How can a small protein cover oily side chains on a surface that is also crowded with charges? Burying nonpolar groups is generally favorable, but a charge stripped of water needs a partner. That is the problem at this largely helical site on an S1 RNA-binding domain-containing protein from Pseudomonadota.

Target sequence: MELFGEHCSHCSRRADEATRDVESWLKCEFMVDKVGQEFTGVVSSVTSFGLFVELDKVFIDGLIHVTALGDDYYHFDASKHRLLGERTNKSFRLGDSLKVQVVKVNLDDKKIDLALVGAEQKKKVVSKRFKRKQR

The starting design is a 72-residue minibinder with three helices: NHNPGETREEREERKRMKRILLLRFKDYVRFKRDKKKALEIYYQLRELYLKEGTRRAAIMIFIRKIVAERLN

Co-folded model of the target and the binder:
């Protein structure tokens, strides 16, 4: 085995950070007028507060907050890198494919908020008559 | 096997140029609002990002749309 102790110059590390900062800003600027649009994506990271999803084609990351995953209580299973719903047993794991909607873009924080499309929604305003879905 | 023979020195120079151009691009878009300069930088950045593969090169689409849609 070789490839150990390779030199990473201090200047090179700082250069990478500045590049990443501008690239993150560019991604958010691109997404600002895409609020409301839907994308497919892949879960790139799982945390206790939500899922990071990388959007297909554009490769931009956004966050689905755990409260936006549906009508359930999701807890983080660190050993399996997933969020697991206590009532439904639905799980979201690294690598899962999702359809999401862009909800908000924060240019100052360089954060993009997403919502999960179609799979699970908060209980709607309760007409209490669910069965009339052919409208 | 798309990345045959960029030397370490060539890679570091590309990174340095990319950083400089990205910072100037942000300045021209966000503060100076200079479409012509931003577009000139876009073409220079495109040459650098093409060496990084399709995934990284997607950022060029964002840059061009920002120049076309956010500057007068």
């Amino acid at each position: 085995m070789e490839l150990f102790g390779e030199h990473c110059s201090h200047c090179s590390r700082r250069a990478d950070e500045a590049t990443r900062d501008v690239e993150s800003w560019l991604k958010c600027e691109f997404m600002v007028d895409k609020v409301g649009q839907e994308f497919t994506g892949v879960v790139s990271s799982v945390t206790s507060f939500g899922l990071f999803v990388e959007l297909d084609k554009v490769f931009i990351d956004g966050l689905i907050h755990v409260t936006a995953l549906g009508d359930d209580y999701y807890h983080f299973d660190a050993s399996k890198h997933r969020l697991l719903g206590e009532r439904t047993n639905k799980s979201f794991r690294l690598g899962d494919s999702l359809k999401v909607q862009v909800v908000k873009v924060n240019l100052d924080d360089k954060k993009i908020d997403l919502a999960l499309v179609g799979a699970e929604q908060k209980k709607k305003v309760v007409s209490k008559r669910f069965k009339r879905k052919q409208r | 096997n798309h990345n045959p023979g960029e030397t370490r020195e060539e890679r570091e120079e590309r990174k340095r140029m990319k950083r400089i151009l990205l910072l100037r691009f942000k300045d021209y878009v966000r503060f100076k609002r200079d479409k012509k300069k931003a577009l000139e930088i876009y073409y220079q950045l495109r040459e650098l990002y093409l060496k990084e593969g399709t995934r990284r090169a997607a950022i060029m689409i964002f840059i061009r749309k920002i120049v076309a849609e956010r500057l007068n």

Every structure and binding effect described here is predicted by computation, not measured. Each mutant is made from and compared with the parent, meaning the best design so far. All replacements are in the binder.

## Mutant 1: A58E

Q: A58, in the binder's third helix, rests against target F59. What does A58E do?

A: The modelled interface deteriorates sharply, and the mutant has no reliable placement on the target. A larger, charged side chain is probably hard to accommodate against an aromatic ring. The starting design remains the parent.

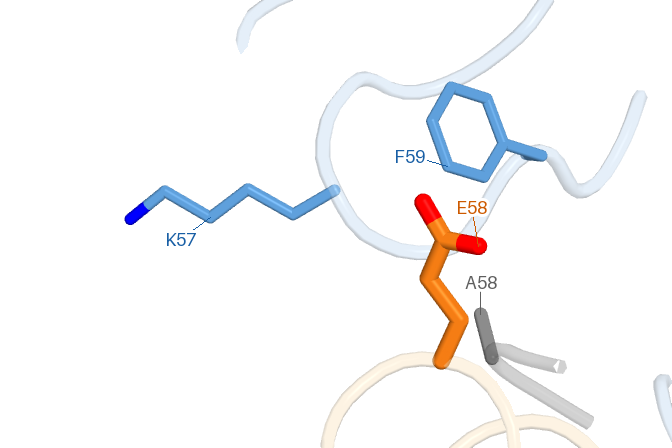
A58E overlaid on the parent's pose near target K57 and F59, with the old side chain gray, the new one orange and target residues blue. Dashes in these pictures mark polar contacts in a single prediction; the discussion ignores those that don't recur across predictions.

## Mutant 2: R55H

Q: Binder R55, also in the third helix, forms a salt bridge with target E54 and lies against target F59. How does R55H fare?

A: The modelled interface deteriorates greatly, leaving the binding position uncertain. Histidine is shorter and mostly uncharged, so it may be unable to serve both partners. R55 stays.

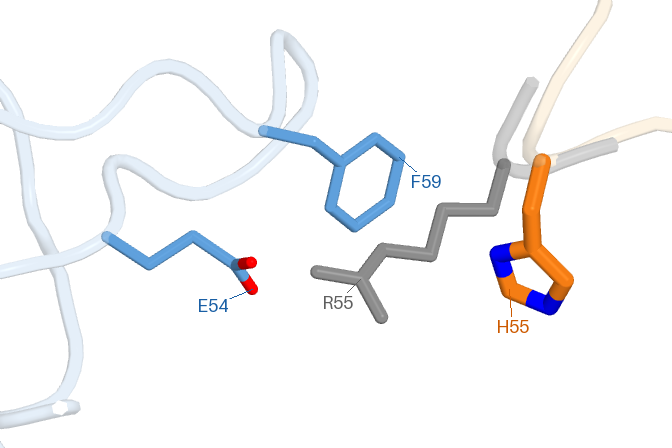
R55H overlaid on the parent's pose, with target E54 and F59.

## Mutant 3: V29D

Q: In the binder's first helix, V29 touches target W25. What follows from V29D?

A: There is a large deterioration in the modelled interface, and no dependable pose emerges. Aspartate likely pays for shedding water beside the indole ring, and it is also a poor helix former. The parent keeps V29.

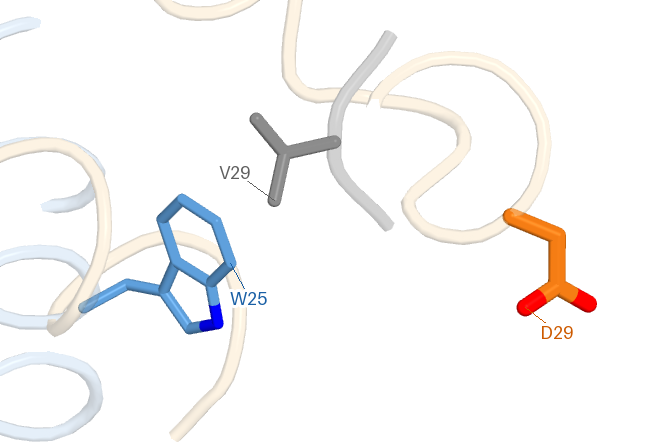
V29D overlaid on the parent's pose, with target W25.

## Mutant 4: I63D

Q: I63 of the binder's third helix meets target L26. What is the effect of I63D?

A: The modelled interface deteriorates severely, and the binder cannot be positioned with confidence. The likely cause is that a carboxylate replaces hydrocarbon next to a leucine, which offers nothing to offset the charge. The replacement is dropped.

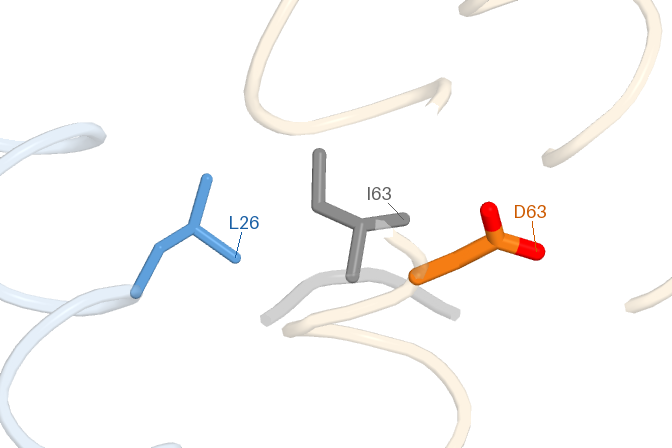
I63D beside target L26.

## Mutant 5: I59L

Q: Binder I59, in the third helix, sits against target E23 and L26. What happens with its isomer, in I59L?

A: The modelled interface deteriorates, though less than in the preceding mutants, and the pose becomes uncertain. Size and hydrophobicity hardly change, so the fit may depend on where the side chain branches. I59 is retained.

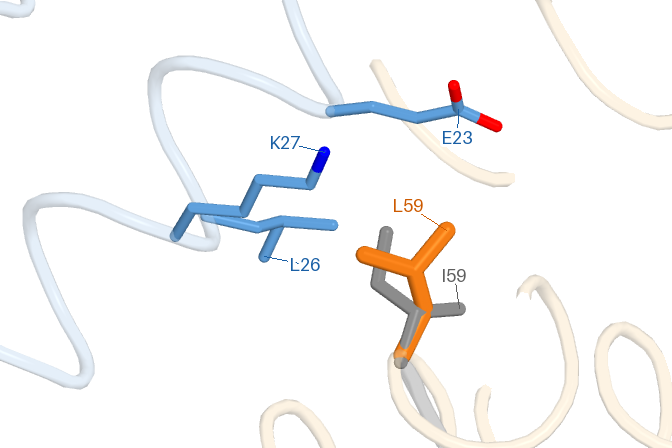
I59L with target E23, L26 and K27.

## Mutant 6: F62Q

Q: From the binder's third helix, F62 reaches target K27, F30, V58 and I60. How does F62Q compare?

A: It brings a steep deterioration in the modelled interface, with no trustworthy pose. In this parent, a flexible amide is apparently a poor substitute for a ring spread across a mostly nonpolar patch. The parent is unchanged.

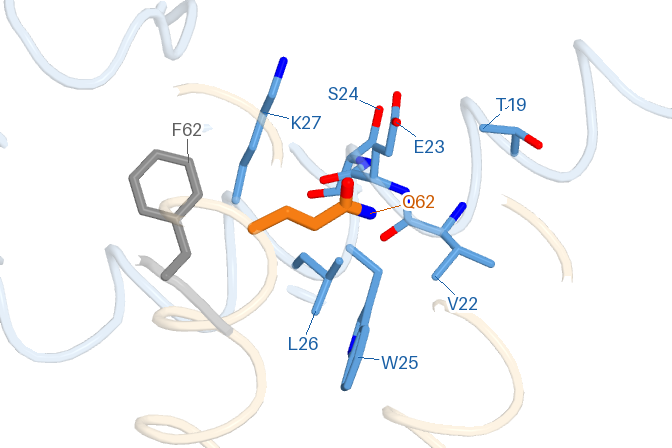
F62Q overlaid on the parent's pose, with target T19 and V22 through K27.

## Mutant 7: R55V

Q: Binder R55 pairs with target E54 and leans on target F59. What does R55V make of this position?

A: The modelled interface deteriorates heavily, and the binder's placement is unresolved. Valine is nonpolar, but it probably lacks the reach to cover the ring as arginine does, and it cannot pair with glutamate. It is not adopted.

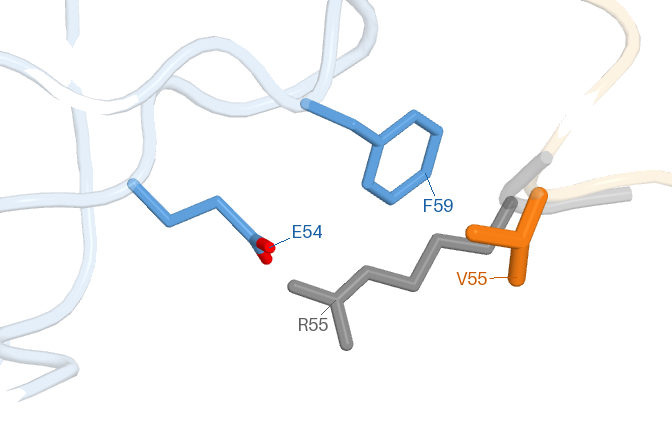
R55V with target E54 and F59.

## Mutant 8: R55K

Q: R55K keeps the positive charge at the binder position that contacts target E54 and F59. What is the result?

A: The modelled interface deteriorates, though less than with histidine or valine. Binder K55 makes no lasting contact with the target. Charge alone seems insufficient, and arginine's length and flat guanidinium group may suit this spot better. R55 remains.

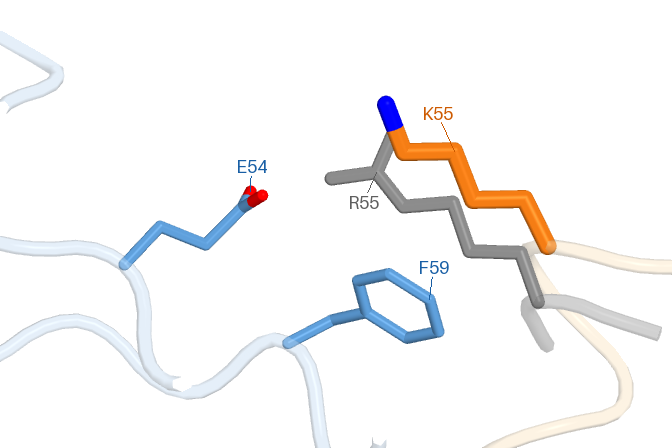
R55K with target E54 and F59.

## Mutant 9: R8Y/L22Y

Q: In the binder's first helix, R8 has no persistent target contact, while L22 touches target T19 and V22. What does R8Y/L22Y do?

A: The modelled interface deteriorates drastically, and no convincing pose is found. Tyrosine may be too bulky or polar for binder position 22, but the effects of the two replacements cannot be separated. Neither is kept.

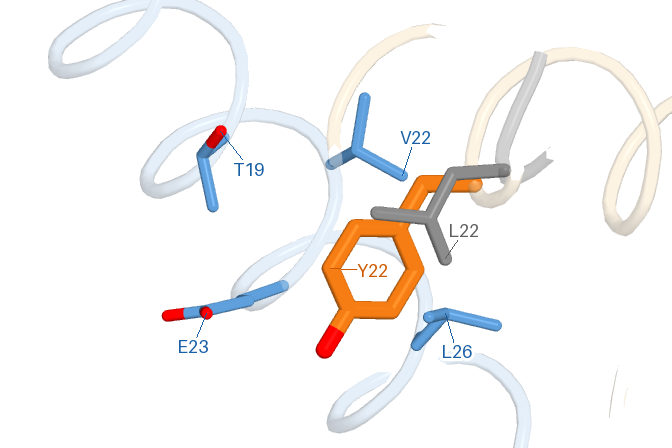
L22Y with target T19, V22, E23 and L26.

## Mutant 10: F25M

Q: Binder F25, in the first helix, lies against target W25 and L26. How does F25M fare?

A: The modelled interface improves, and this mutant becomes the parent. Binder M25 only grazes target L26, but other contacts appear: binder V29 with target E29, binder R30 with target W25, and binder I66 with target F30. Binder I66 leaves target L26, and the salt bridge from binder K18 to target E23 is lost. A slimmer, flexible side chain may let its neighbors settle more closely.

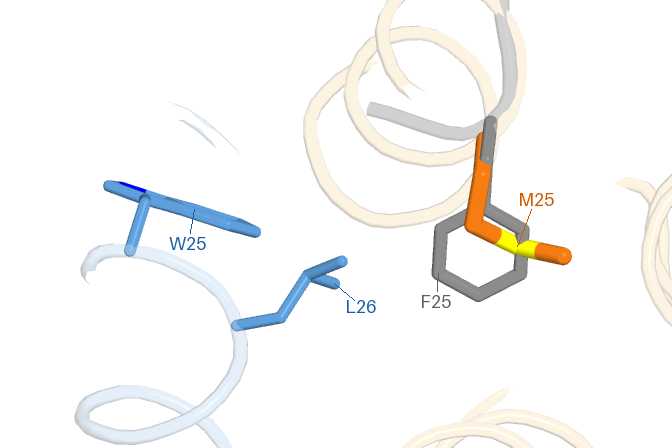
F25M with target W25 and L26.

## Mutant 11: F62S

Q: With binder M25 in place, F62 still contacts target K27, F30, V58 and I60. What comes of F62S?

A: The modelled interface improves, making this the new parent. Binder S62 touches only target K27 and F30. Binder A57 and I61 now meet target F59, and binder I66 regains target L26. Meanwhile, binder R55 lets go of target E54 and F59, and binder L22 loses target T19.

Removing the ring may allow the third helix to repack. The earlier glutamine was both larger than serine and tested alongside binder F25, so either difference could explain the contrast.

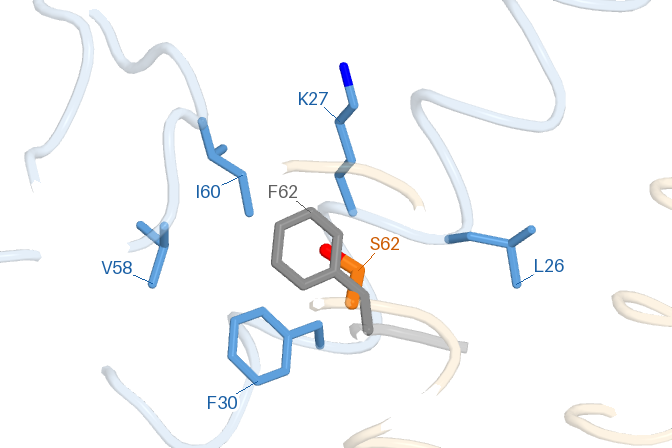
F62S with target L26, K27, F30, V58 and I60.

## Mutant 12: M25F

Q: Binder M25 now rests on target L26. What happens when M25F restores the original residue?

A: The modelled interface deteriorates markedly, and the pose is no longer reliable. Methionine thus outperforms phenylalanine with either residue at binder position 62, perhaps because the rigid ring hinders close packing. This mutant is also simply the starting design plus F62S, which suggests that serine's benefit depends on M25. The parent keeps both M25 and S62.

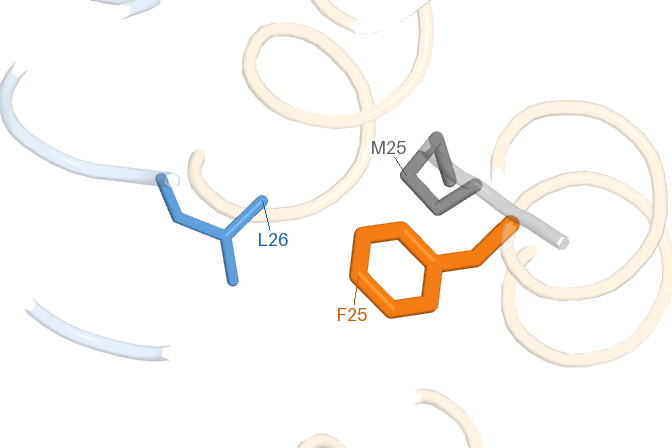
M25F beside target L26.

## Mutant 13: R30Y

Q: R30, in the binder's first helix, lies along target W25. What is the effect of R30Y?

A: The modelled interface deteriorates by a wide margin. Binder Y30 still touches target W25, but the binder moves. Binder R55 recovers target E54 and F59, and binder S62 hydrogen-bonds to the backbone of target L26. However, binder L23 and K26 lose target V22, and binder M25 loses target L26. The first helix's lost packing plausibly outweighs the gains. R30 stays.

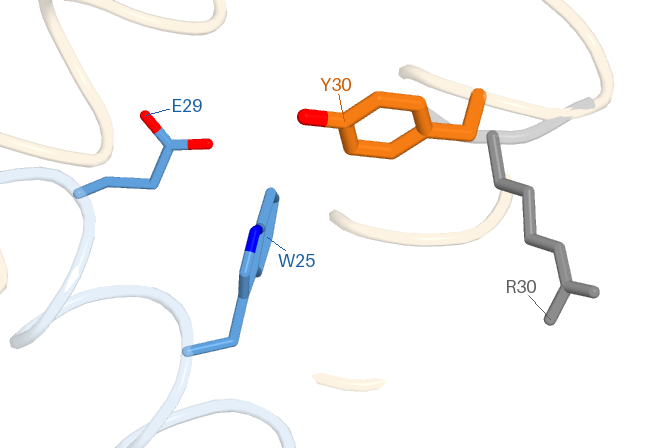
R30Y with target W25 and E29, the parent overlaid on the mutant's pose.

## Mutant 14: L22N

Q: In the current parent, binder L22 contacts target V22 and E23. How does L22N compare?

A: A large deterioration of the modelled interface leaves the binding position in doubt. Asparagine is close to leucine in size, but its polar amide likely packs poorly against valine and is less suited to a helix. L22 is kept.

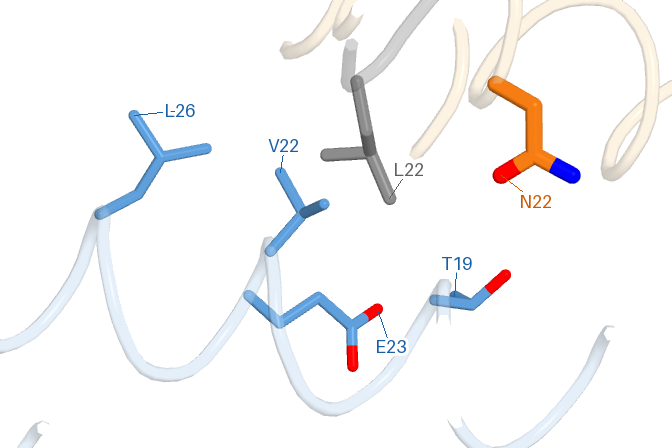
L22N overlaid on the parent's pose, with target T19, V22, E23 and L26.

## Mutant 15: R30H/I66K

Q: Binder R30 touches target W25, and binder I66, in the third helix, touches target L26, E29 and F30. What does R30H/I66K do?

A: The modelled interface deteriorates strongly, with no credible pose. Lysine could in principle pair with target E29, but it would also bring charge to a leucine and a phenylalanine. Histidine may cover the tryptophan less well than arginine. Either replacement could be responsible, and both are discarded.

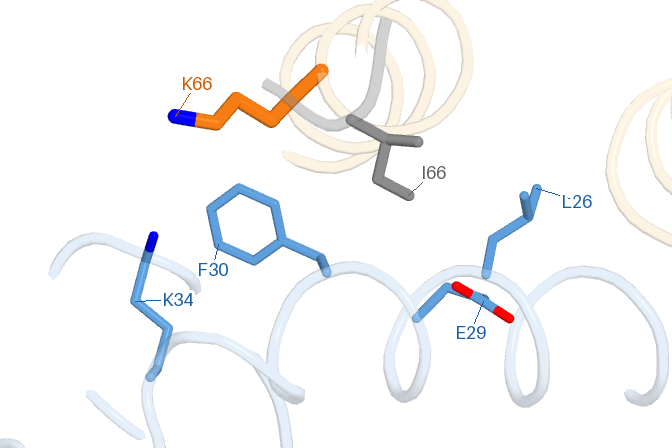
I66K with target L26, E29, F30 and K34.

## Mutant 16: R8E/I66S

Q: Binder R8 makes no steady contact with the target, whereas binder I66 sits among target L26, E29 and F30. What follows from R8E/I66S?

A: The modelled interface deteriorates substantially, and the binder has no dependable placement. Lost nonpolar packing at position 66 is the more obvious explanation, although the charge reversal at position 8 cannot be ruled out. The parent stands.

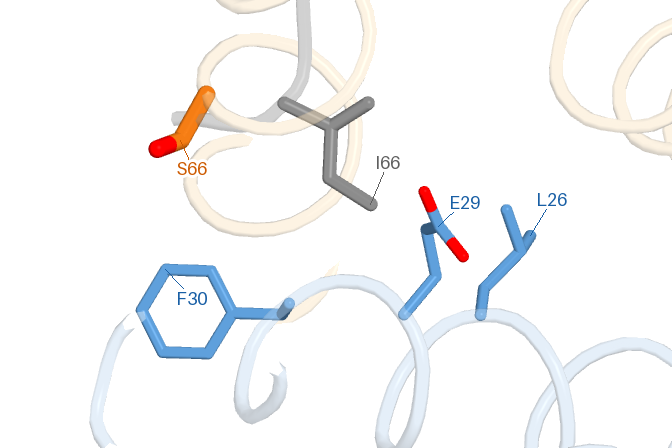
I66S with target L26, E29 and F30.

## Mutant 17: S62F/R64L

Q: In the binder's third helix, S62 touches target K27 and F30, while R64 has no lasting target contact. How does S62F/R64L fare?

A: The modelled interface improves, and both replacements are carried forward. The binder shifts, with F62 resting on target F30 and L64 just brushing target L26. Binder R30 gains a salt bridge to target D108, binder R55 returns to target F59, and binder I59 trades target E23 for V58. Binder A57 and A58 leave target F59.

This mutant differs from mutant 10 only by R64L and surpasses it, so leucine helps when F62 is present. Its faint contact hardly explains the gain, which may come from reseating the third helix. Whether restoring F62 also helps is untested.

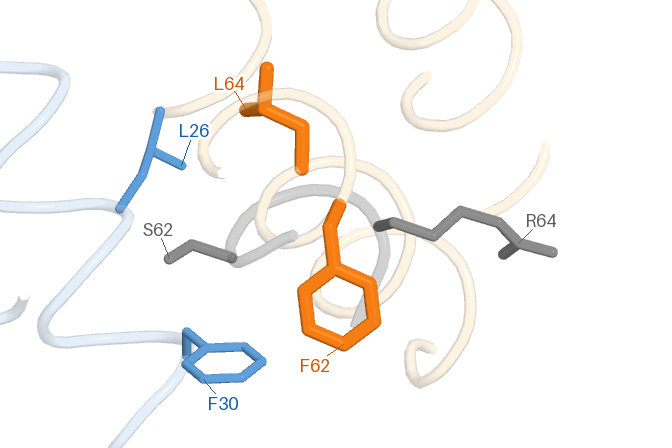
S62F/R64L with target L26 and F30, the parent overlaid on the mutant's pose.

## What the target asks of a binder

The best design overall is mutant 17, which differs from the start by F25M/R64L. Its modelled interface is greatly improved and is predicted with confidence.

Final sequence: NHNPGETREEREERKRMKRILLLRMKDYVRFKRDKKKALEIYYQLRELYLKEGTRRAAIMIFILKIVAERLN

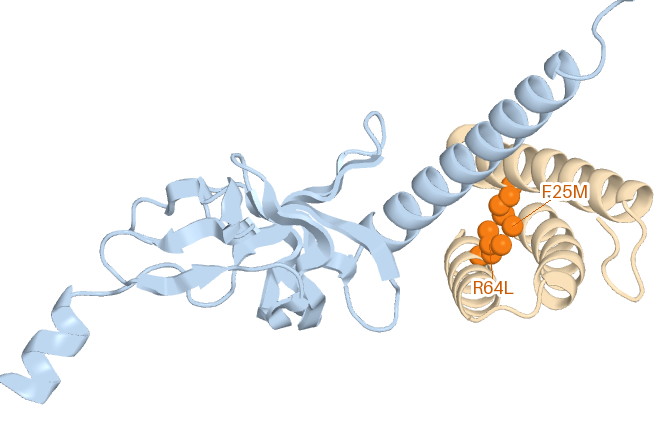
The final complex, with the target pale blue, the binder pale orange and the side chains that differ from the start as orange spheres.

The predictions favor a nonpolar center supplied by two helices. On the binder's first helix, L22 and L23 cover target V22, M25 meets target L26, and V29 and R30 flank target W25. On the third, binder F62, I63, I66 and V67 surround target F30, while binder R55 and I59 lie on target F59.

Polar partners border this center. Binder K15 pairs with target D16, binder K18 and Y49 with target E23, binder R30 with target D108, and binder R70 with target E29 and D33. Of these, only R30 is varied in the mutants.

Within the binder, the predictions prefer methionine to phenylalanine at 25, isoleucine to leucine at 59, leucine to arginine at 64, and arginine over the alternatives tried at 30 and 55. Position 62 depends on context, accepting phenylalanine or, alongside M25, serine. The predictions disfavor acidic side chains at 29, 58 and 63, a polar one at 22 and, on the weaker evidence of double mutants, polar or charged ones at 66. They also give no assurance that a bigger ring is an advantage, since a smaller side chain can come with better packing around it.